Substitutions in a nanobody against a zinc-finger-containing domain protein

The target is a zinc-finger-containing domain protein, represented by this sequence: MKLTQYQQSVYSGLQCPYCKSETKVVSEKYIYGRSYKDRSMICCVNFPTCRSYVGTHEEDGSSLGRLANKTLRQFKNRAHEHFDKIWMEDYHTRSETYELLSEYLEIPVDYTHIGFFNEETCKKVIDWSIKTYKDLKN

The starting nanobody, numbered sequentially along the chain like the target, is: QVQLVESGGGLVQAEGSLRLSCLVSGDIPSNYVWGWYRQAPGKQREFVARIWNDGVTFYADSVRGRFTISKDNSKKTLYLQMGSLQPEDTAVYYCRLEFISSYWGQGTQVTVSS

Predicted starting complex, target first:
């Protein structure tokens, strides 16, 4: 599947999905006032007026996904909380769990990463994960 | 359509230096990130260096302090200055437009002899 140039820019942390503006690489101290993991962050160039940001991979400094405001960050955390239990408790492998989610969302597996998702999609992940976990547990 | 062509590879003795170039053609988005990657025979492709549009850089631990990534926007060219080369740096080196395109360059061979 081919993503649009805009989708690629947002998923890669190169464009703010709220302001449509460019992004910049900064320290954790710039975002939080102190450093926790001593790694780089990516934020909207309009920060702190626009308070969207995302972390980076330690290995190569690339974005963990789309920039997120506070609300989306809370949804992403909740999505991980419910989704990760399915594979962490060995009901499915991690790979199998993502494949099932990919089928449910109708998004190709390569683009089925919680870090890419907006609020609406995160809500679908949360709902799906809770139902799936309940069904698997029983 | 964006095309990336690497050049500047070759055979060099240990402790030597080499400068790689990556020429970009086509329409480039205003907010882009460039990277260098490498792949040694029988190994997975690994990250080497990244440069953001505003000039901020990031390096893999294995090359930090020895390699320098840079770019010349007027020439649409990305560079990798490699110093203090060791045999373990032997690989095919690729440039890539990060997270925008599925295109890699064709690669340029770097061979470091002892």
């Amino acid at each position: 599947m081919k993503l649009t140039q805009y989708q690629q820019s947002v998923y890669s942390g190169l464009q703010c999905p709220y302001c449509k503006s460019e992004t910049k690489v900064v320290s954790e101290k710039y975002i939080y006032g102190r450093s926790y993991k001593d790694r780089s962050m990516i934020c909207c160039v309009n920060f702190p007026t626009c308070r969207s940001y995302v972390g980076t991979h330690e290995e190569d400094g690339s974005s963990l996904g789309r920039l997120a405001n506070k609300t989306l960050r809370q949804f992403k955390n909740r999505a991980h909380e419910h989704f990760d239990k399915i594979w962490m408790e060995d009901y499915h492998t991690r790979s199998e769990t993502y494949e099932l989610l990919s089928e449910y969302l109708e998004i190709p597996v390569d683009y089925t990463h919680i870090g890419f998702f907006n609020e609406e999609t995160c809500k679908k992940v949360i709902d799906w994960s809770i139902k799936t976990y309940k069904d698997l547990k029983n | 359509q964006v095309q990336l062509v690497e050049s500047g590879g070759g055979l060099v003795q240990a402790e030597g230096s080499l400068r790689l170039s990556c020429l970009v053609s086509g329409d480039i988005p205003s907010n882009y990130v460039w990277g260098w990657y490498r792949q040694a025979p029988g190994k997975q492709r690994e990250f080497v260096a990244r440069i953001w549009n505003d000039g901020v850089t990031f390096y893999a631990d294995s090359v930090r302090g020895r390699f320098t990534i840079s770019k010349d926007n007027s020439k649409k060219t990305l560079y990798l200055q490699m110093g203090s080369l060791q045999p373990e740096d032997t690989a095919v080196y690729y440039c890539r437009l990060e997270f925008i395109s599925s295109y890699w360059g064709q690669g340029t061979q770097v061979t470091v002899s002892s």

All structures and effects on binding described here are computed predictions, not laboratory measurements.

The first candidate has aspartate in place of Phe99, in the nanobody's CDR3, and scores below the starting design, which remains the parent. Phe99 only grazes the target's helical Gln8 and Ser12. The variant cannot be placed reliably, so it is only an inference that a charge suits this spot less well than a ring.

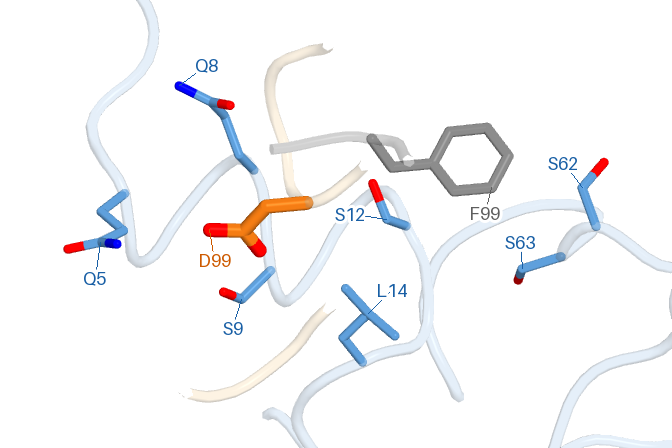
Aspartate in place of Phe99, overlaid on the parent's pose near target Gln8, Ser12 and Leu14, with the old side chain gray, the new one orange and target residues blue. The close-ups each come from a single predicted structure, whose polar contacts are dashed; the discussion ignores those that don't recur across predictions.

Asparagine in place of Ser101, also in CDR3, scores above the parent. The serine just brushes target Gln8, whereas the asparagine hydrogen-bonds to target Tyr111 and rests against it. The longer amide seems to reach a partner that the hydroxyl cannot, and this candidate becomes the parent.

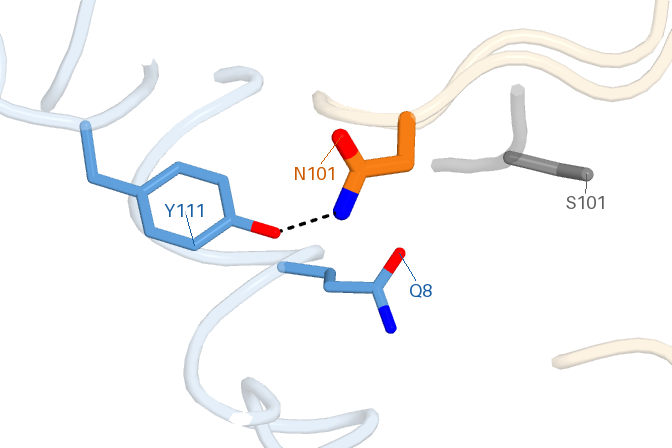
Asparagine in place of Ser101 near target Gln8 and Tyr111, with the old binder overlaid on the new pose.

With tyrosines in place of both Arg50 and Phe58 in CDR2, the next candidate scores far below the parent. Both original residues hold one target loop: Arg50 hydrogen-bonds to its Asp60 backbone and touches its Ser62, while Phe58 covers its Asp60 and Gly61. No dependable pose emerges. Losing a positive charge beside an acidic loop is a plausible cause, though the two substitutions cannot be separated.

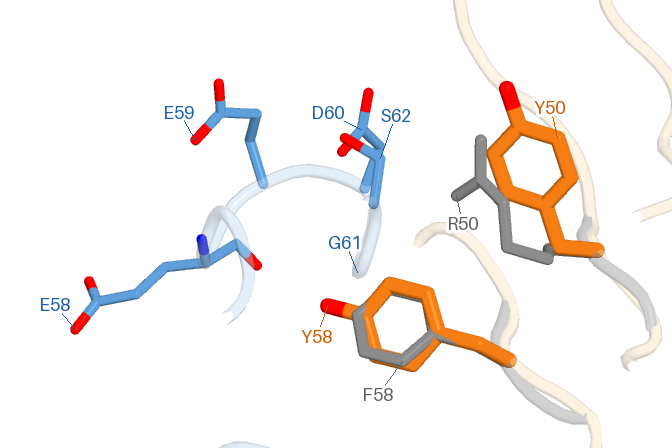
Tyrosines in place of Arg50 and Phe58, overlaid on the parent's pose beside target Asp60, Gly61 and Ser62.

Alanine in place of Asp54, in CDR2, scores far below the parent. The aspartate hardly meets target Lys24 and Val25, yet without it the binding mode becomes uncertain. Direct contacts do not explain so large a drop; a longer-range attraction between the carboxylate and the lysine might.

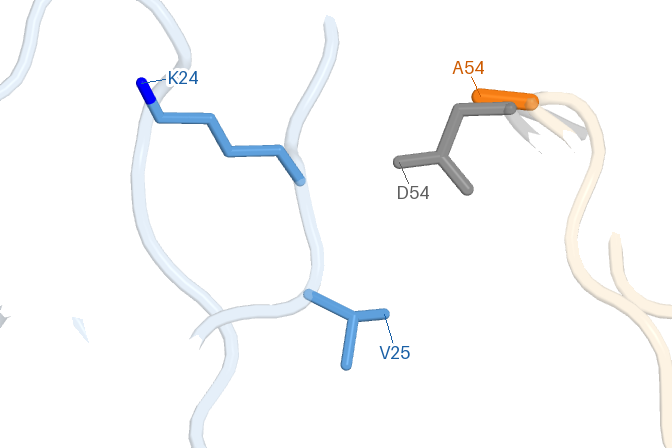
Alanine in place of Asp54, overlaid on the parent's pose near target Lys24 and Val25.

Aspartate in place of Phe99, now in a nanobody carrying Asn101, scores far below the parent. In this background the ring lies against target Gln8 and Leu14, and the variant has no convincing placement. A short, charged side chain is probably a poor replacement for that nonpolar contact.

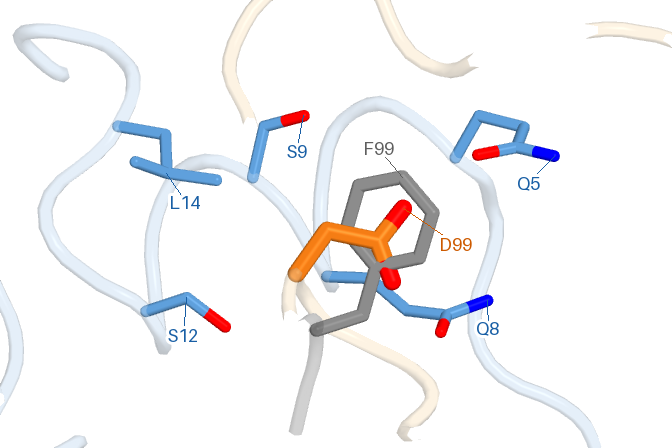
Aspartate in place of Phe99, overlaid on the parent's pose near target Gln8, Ser12 and Leu14.

A candidate combining asparagine in place of Asp54 with serine in place of Asn101 scores below the parent. It gives up both the charge near target Lys24 and the amide that bonds to target Tyr111, and its pose is unresolved. Undoing the earlier gain at position 101 could alone account for the result.

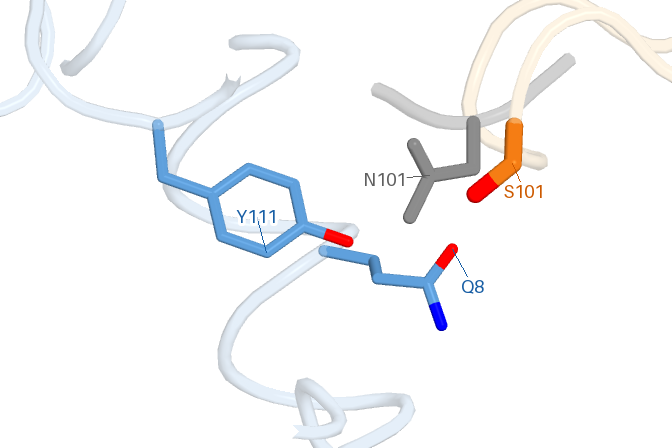
Serine in place of Asn101, overlaid on the parent's pose near target Gln8 and Tyr111.

Threonine in place of Tyr32 in CDR1, together with isoleucine in place of Asn101, scores below the parent. Tyr32 only skims target Leu14, while Asn101 makes a side-chain hydrogen bond to target Tyr111 that isoleucine cannot. That makes position 101 the likelier cause, but with paired substitutions and an unreliable pose the question stays open.

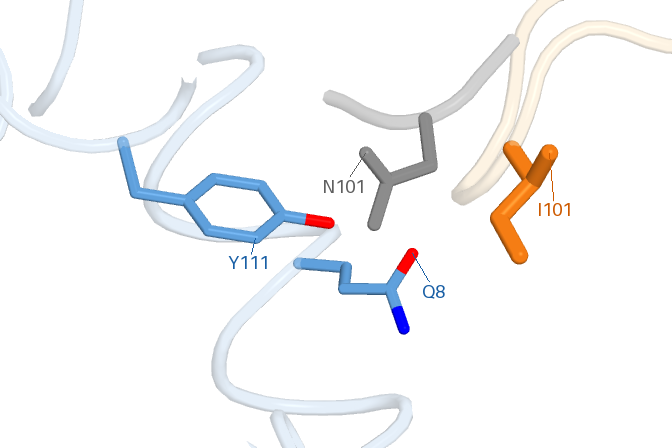
Isoleucine in place of Asn101, with target Gln8 and Tyr111.

Asparagine in place of Tyr32 scores about level with the parent and is not kept. Either side chain makes only glancing contact with target Leu14, so the ring appears dispensable. The nanobody's Arg50 gains a salt bridge to target Asp60, without evident benefit.

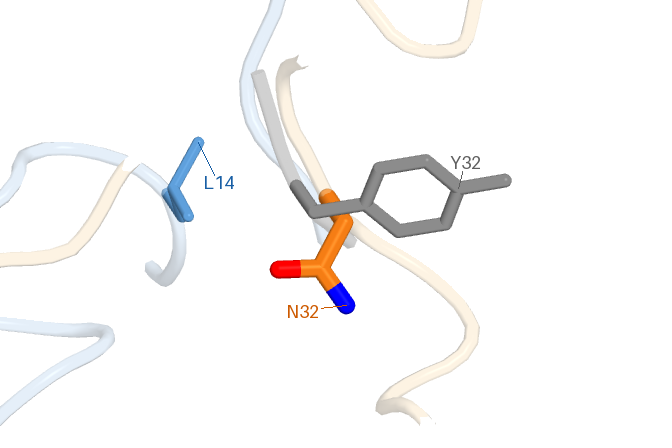
Asparagine in place of Tyr32, with target Leu14.

With proline in place of Val56, in CDR2, the candidate scores much the same as the parent, so valine stays. Both residues sit against target Val25, which suggests that either compact nonpolar side chain can serve here.

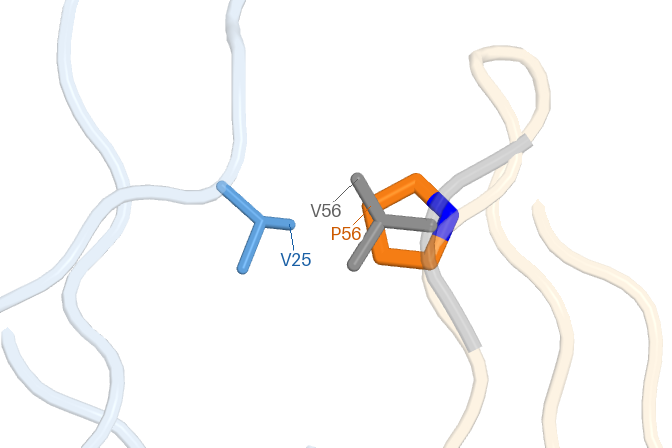
Proline in place of Val56, with target Val25.

Phenylalanines in place of both Asp54 and Asn101 give a candidate that scores far below the parent. Bulky rings replace the carboxylate near target Lys24 and the amide bonded to target Tyr111, and the nanobody finds no clear position. Either loss of polar chemistry could be responsible.

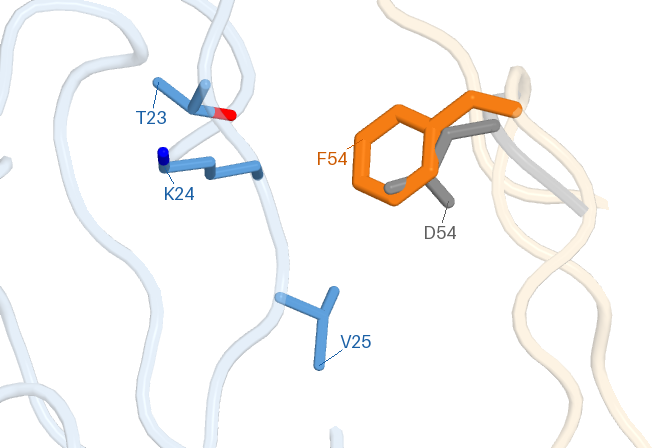
Phenylalanine in place of Asp54, overlaid on the parent's pose near target Thr23, Lys24 and Val25.

Lysine in place of Tyr32, paired with tyrosine in place of Arg50, scores far below the parent. Tyr32 has little contact with target Leu14 to lose, whereas Arg50 engages the target's Asp60 backbone and Ser62. There is no trustworthy pose to inspect. Both candidates with Tyr50 fall steeply, which points to the arginine without isolating it.

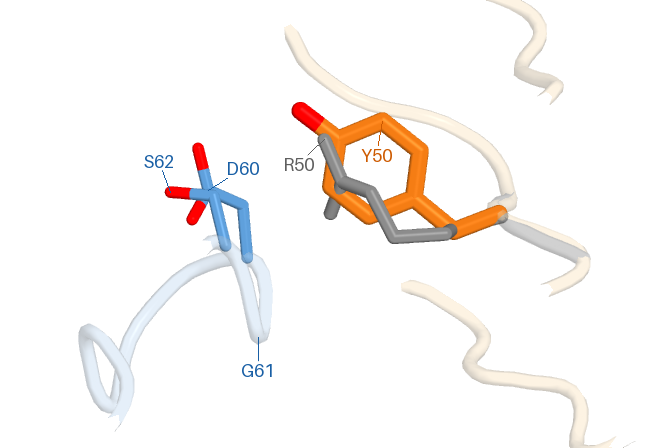
Tyrosine in place of Arg50, overlaid on the parent's pose beside target Asp60, Gly61 and Ser62.

Methionine in place of Val33, in CDR1, scores far below the parent. The valine rests on target Leu14, and the variant cannot be positioned with confidence. Since both side chains are hydrophobic, shape is the likely problem: the longer methionine may not fit where a short, branched residue does.

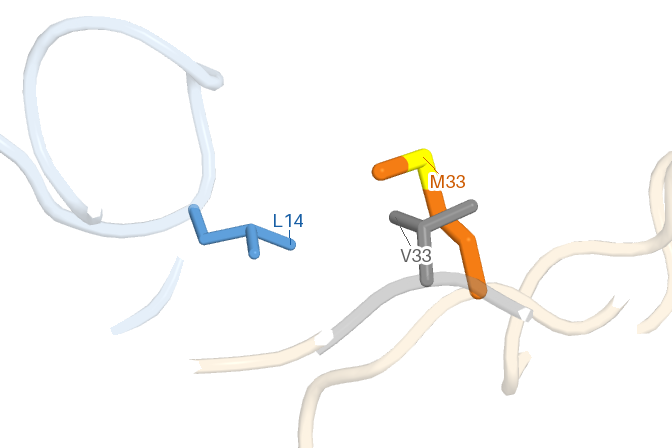
Methionine in place of Val33, with target Leu14.

The next candidate carries phenylalanine in place of Asn31 in CDR1 and aspartate in place of Phe99, and it scores far above the parent. Asn31 touches target Leu14 and hydrogen-bonds to its backbone; Phe31 trades that bond for broad contact across target Ser9, Leu14, Gln15, Ser21 and Glu22. Asp99 only grazes target Gln8 and Ser12, giving up the old ring's packing. Elsewhere, the nanobody's Arg50 forms a salt bridge with target Asp60, and its Asn101 settles against target Gln8.

Asp99 alone scores far below this same parent, so Phe31 makes the difference, perhaps by covering the patch around target Leu14 well enough that a ring at nanobody position 99 is no longer needed. Whether Asp99 helps alongside Phe31 is unknown. Both pass into the new parent.

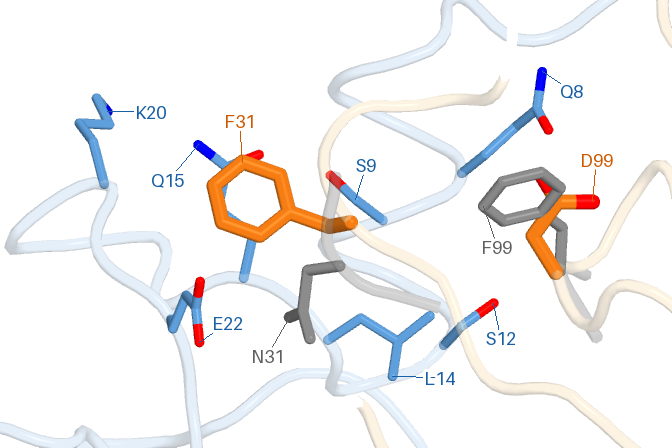
Phenylalanine in place of Asn31 and aspartate in place of Phe99, with target Gln8, Ser9, Ser12, Leu14, Gln15 and Glu22.

Asparagine in place of Asp54 with proline in place of Val56 scores far below this parent. Asn54 gains a hydrogen bond to the backbone of target Thr23, and Pro56 keeps the contact with target Val25, but over in CDR3, Ile100 loses its packing against target Tyr111. The added bond apparently does not offset what is lost, which includes the charge near target Lys24.

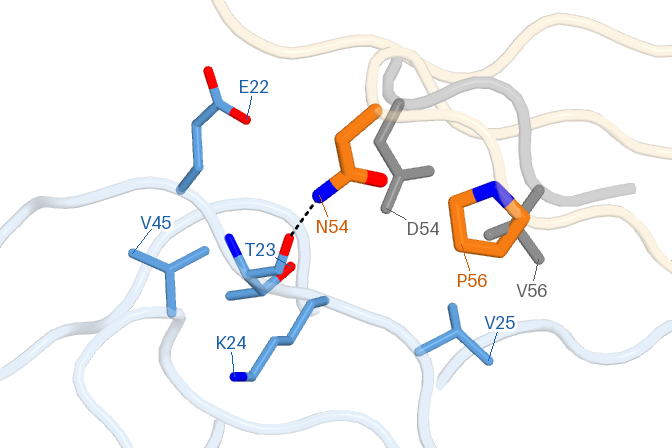
Asparagine in place of Asp54 and proline in place of Val56, with target Thr23, Lys24 and Val25.

On its own, asparagine in place of Asp54 scores far below the parent, so the preceding drop does not require proline. The aspartate's contact with target Lys24 is marginal, yet the variant has no well-defined pose. Because asparagine is nearly the same size, charge is the most plausible explanation.

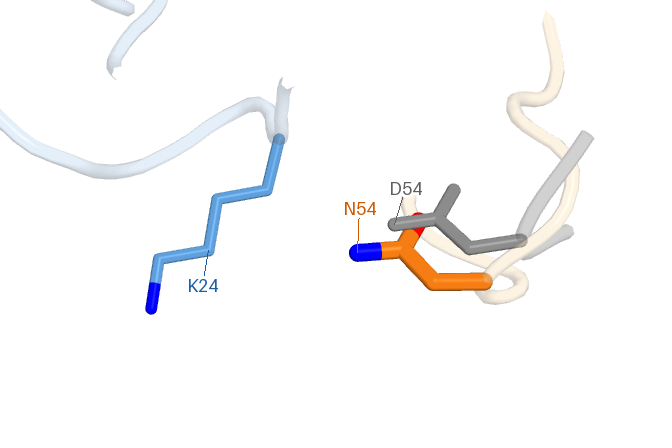
Asparagine in place of Asp54, with target Lys24.

Asparagine in place of Tyr32, this time next to Phe31, scores above the parent and is carried forward. Position 32 still only skims target Leu14, but the nanobody's Glu98 gains a hydrogen bond to target Gln8. The benefit therefore looks indirect, possibly a small adjustment of CDR3. The same substitution made no difference earlier, so its value depends on the background.

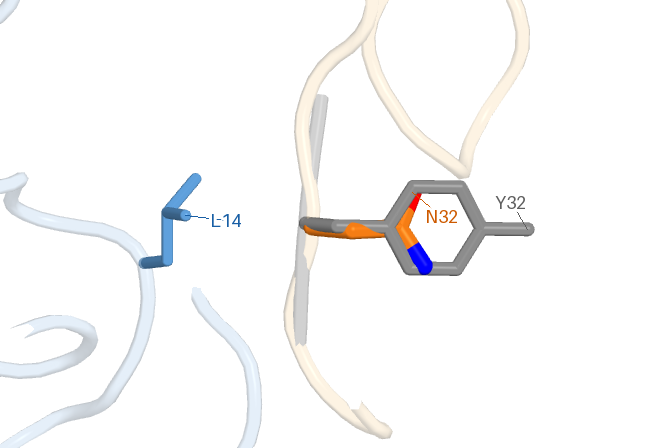
Asparagine in place of Tyr32, with target Leu14.

With leucine in place of Phe31, the candidate scores far below the parent. Leucine still meets target Leu14, Gln15 and Glu22 but no longer reaches Ser9. In CDR3, Glu98 loses its bond and packing with target Gln8, and Asn101 exchanges a hydrogen bond to the target's Leu3 backbone for one to its Tyr111. Hydrophobicity alone seems insufficient; the ring's breadth may help seat the neighbouring loop too.

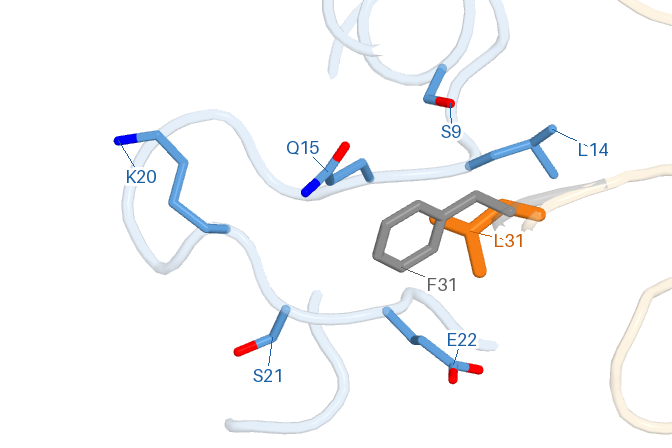
Leucine in place of Phe31, with target Ser9, Leu14, Gln15 and Glu22.

Asparagine in place of Asp54, in the nanobody that now has Asn32, scores far below the parent. Locally little changes, as a faint contact with target Lys24 persists and one with Val25 disappears. In CDR3, however, Glu98 lets go of target Gln8, and Asn101 loses its bond to the target's Leu3 backbone. The charge at position 54 may help orient the whole nanobody.

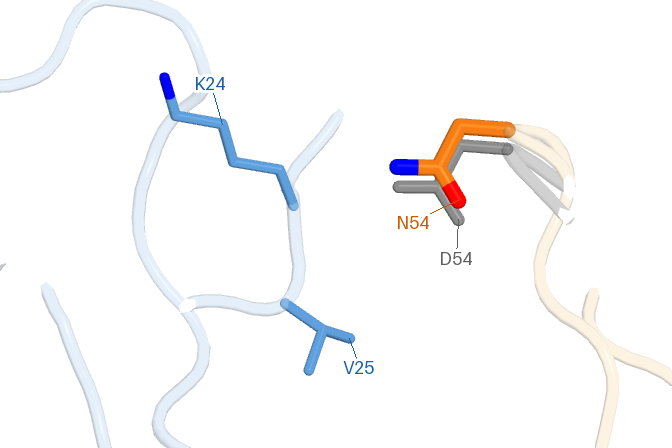
Asparagine in place of Asp54, with target Lys24 and Val25.

The best design overall carries Phe31, Asn32, Asp99 and Asn101, scores far above the starting nanobody and has a confidently predicted interface. Its sequence is: QVQLVESGGGLVQAEGSLRLSCLVSGDIPSFNVWGWYRQAPGKQREFVARIWNDGVTFYADSVRGRFTISKDNSKKTLYLQMGSLQPEDTAVYYCRLEDINSYWGQGTQVTVSS

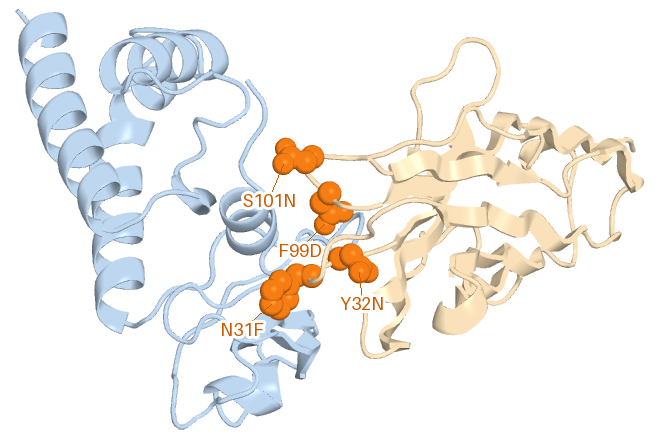
The whole final complex, with the target pale blue, the binder pale orange and the side chains that differ from the start as orange spheres.

Against this target, the predictions favor a binder that engages a different patch with each CDR. In CDR1, they favor a broad aromatic ring at position 31 across target Ser9, Leu14, Gln15 and Glu22, and a compact valine at 33 against Leu14, while Pro29 rests on target Gln5. Once Phe31 and Asp99 are present, asparagine is preferred to tyrosine at 32.

In CDR2, the favored arrangement has Arg50 bonding to both the backbone and the carboxylate of target Asp60, with Phe58, Trp52 and framework Phe47 packed around the same target loop. Trp52 and a small nonpolar residue at 56 cover target Val25, and position 54 is best left as aspartate despite its slight contact. In CDR3, polar Glu98 and Asn101 supply hydrogen bonds to target Gln8 and the Leu3 backbone. Between them, Ile100 bonds to target Gln8 through its own backbone and lays its nonpolar side chain against target Tyr11, Ser12, Tyr111 and Phe116. Binder positions 29, 47, 52, 98 and 100 are never varied, so their roles rest on modelled contacts alone.

The predictions disfavor removing the binder's charge at 54, methionine at 33, leucine at 31, aspartate at 99 without Phe31 and, on the evidence of paired substitutions only, tyrosine at 50 or a hydrophobic residue at 101.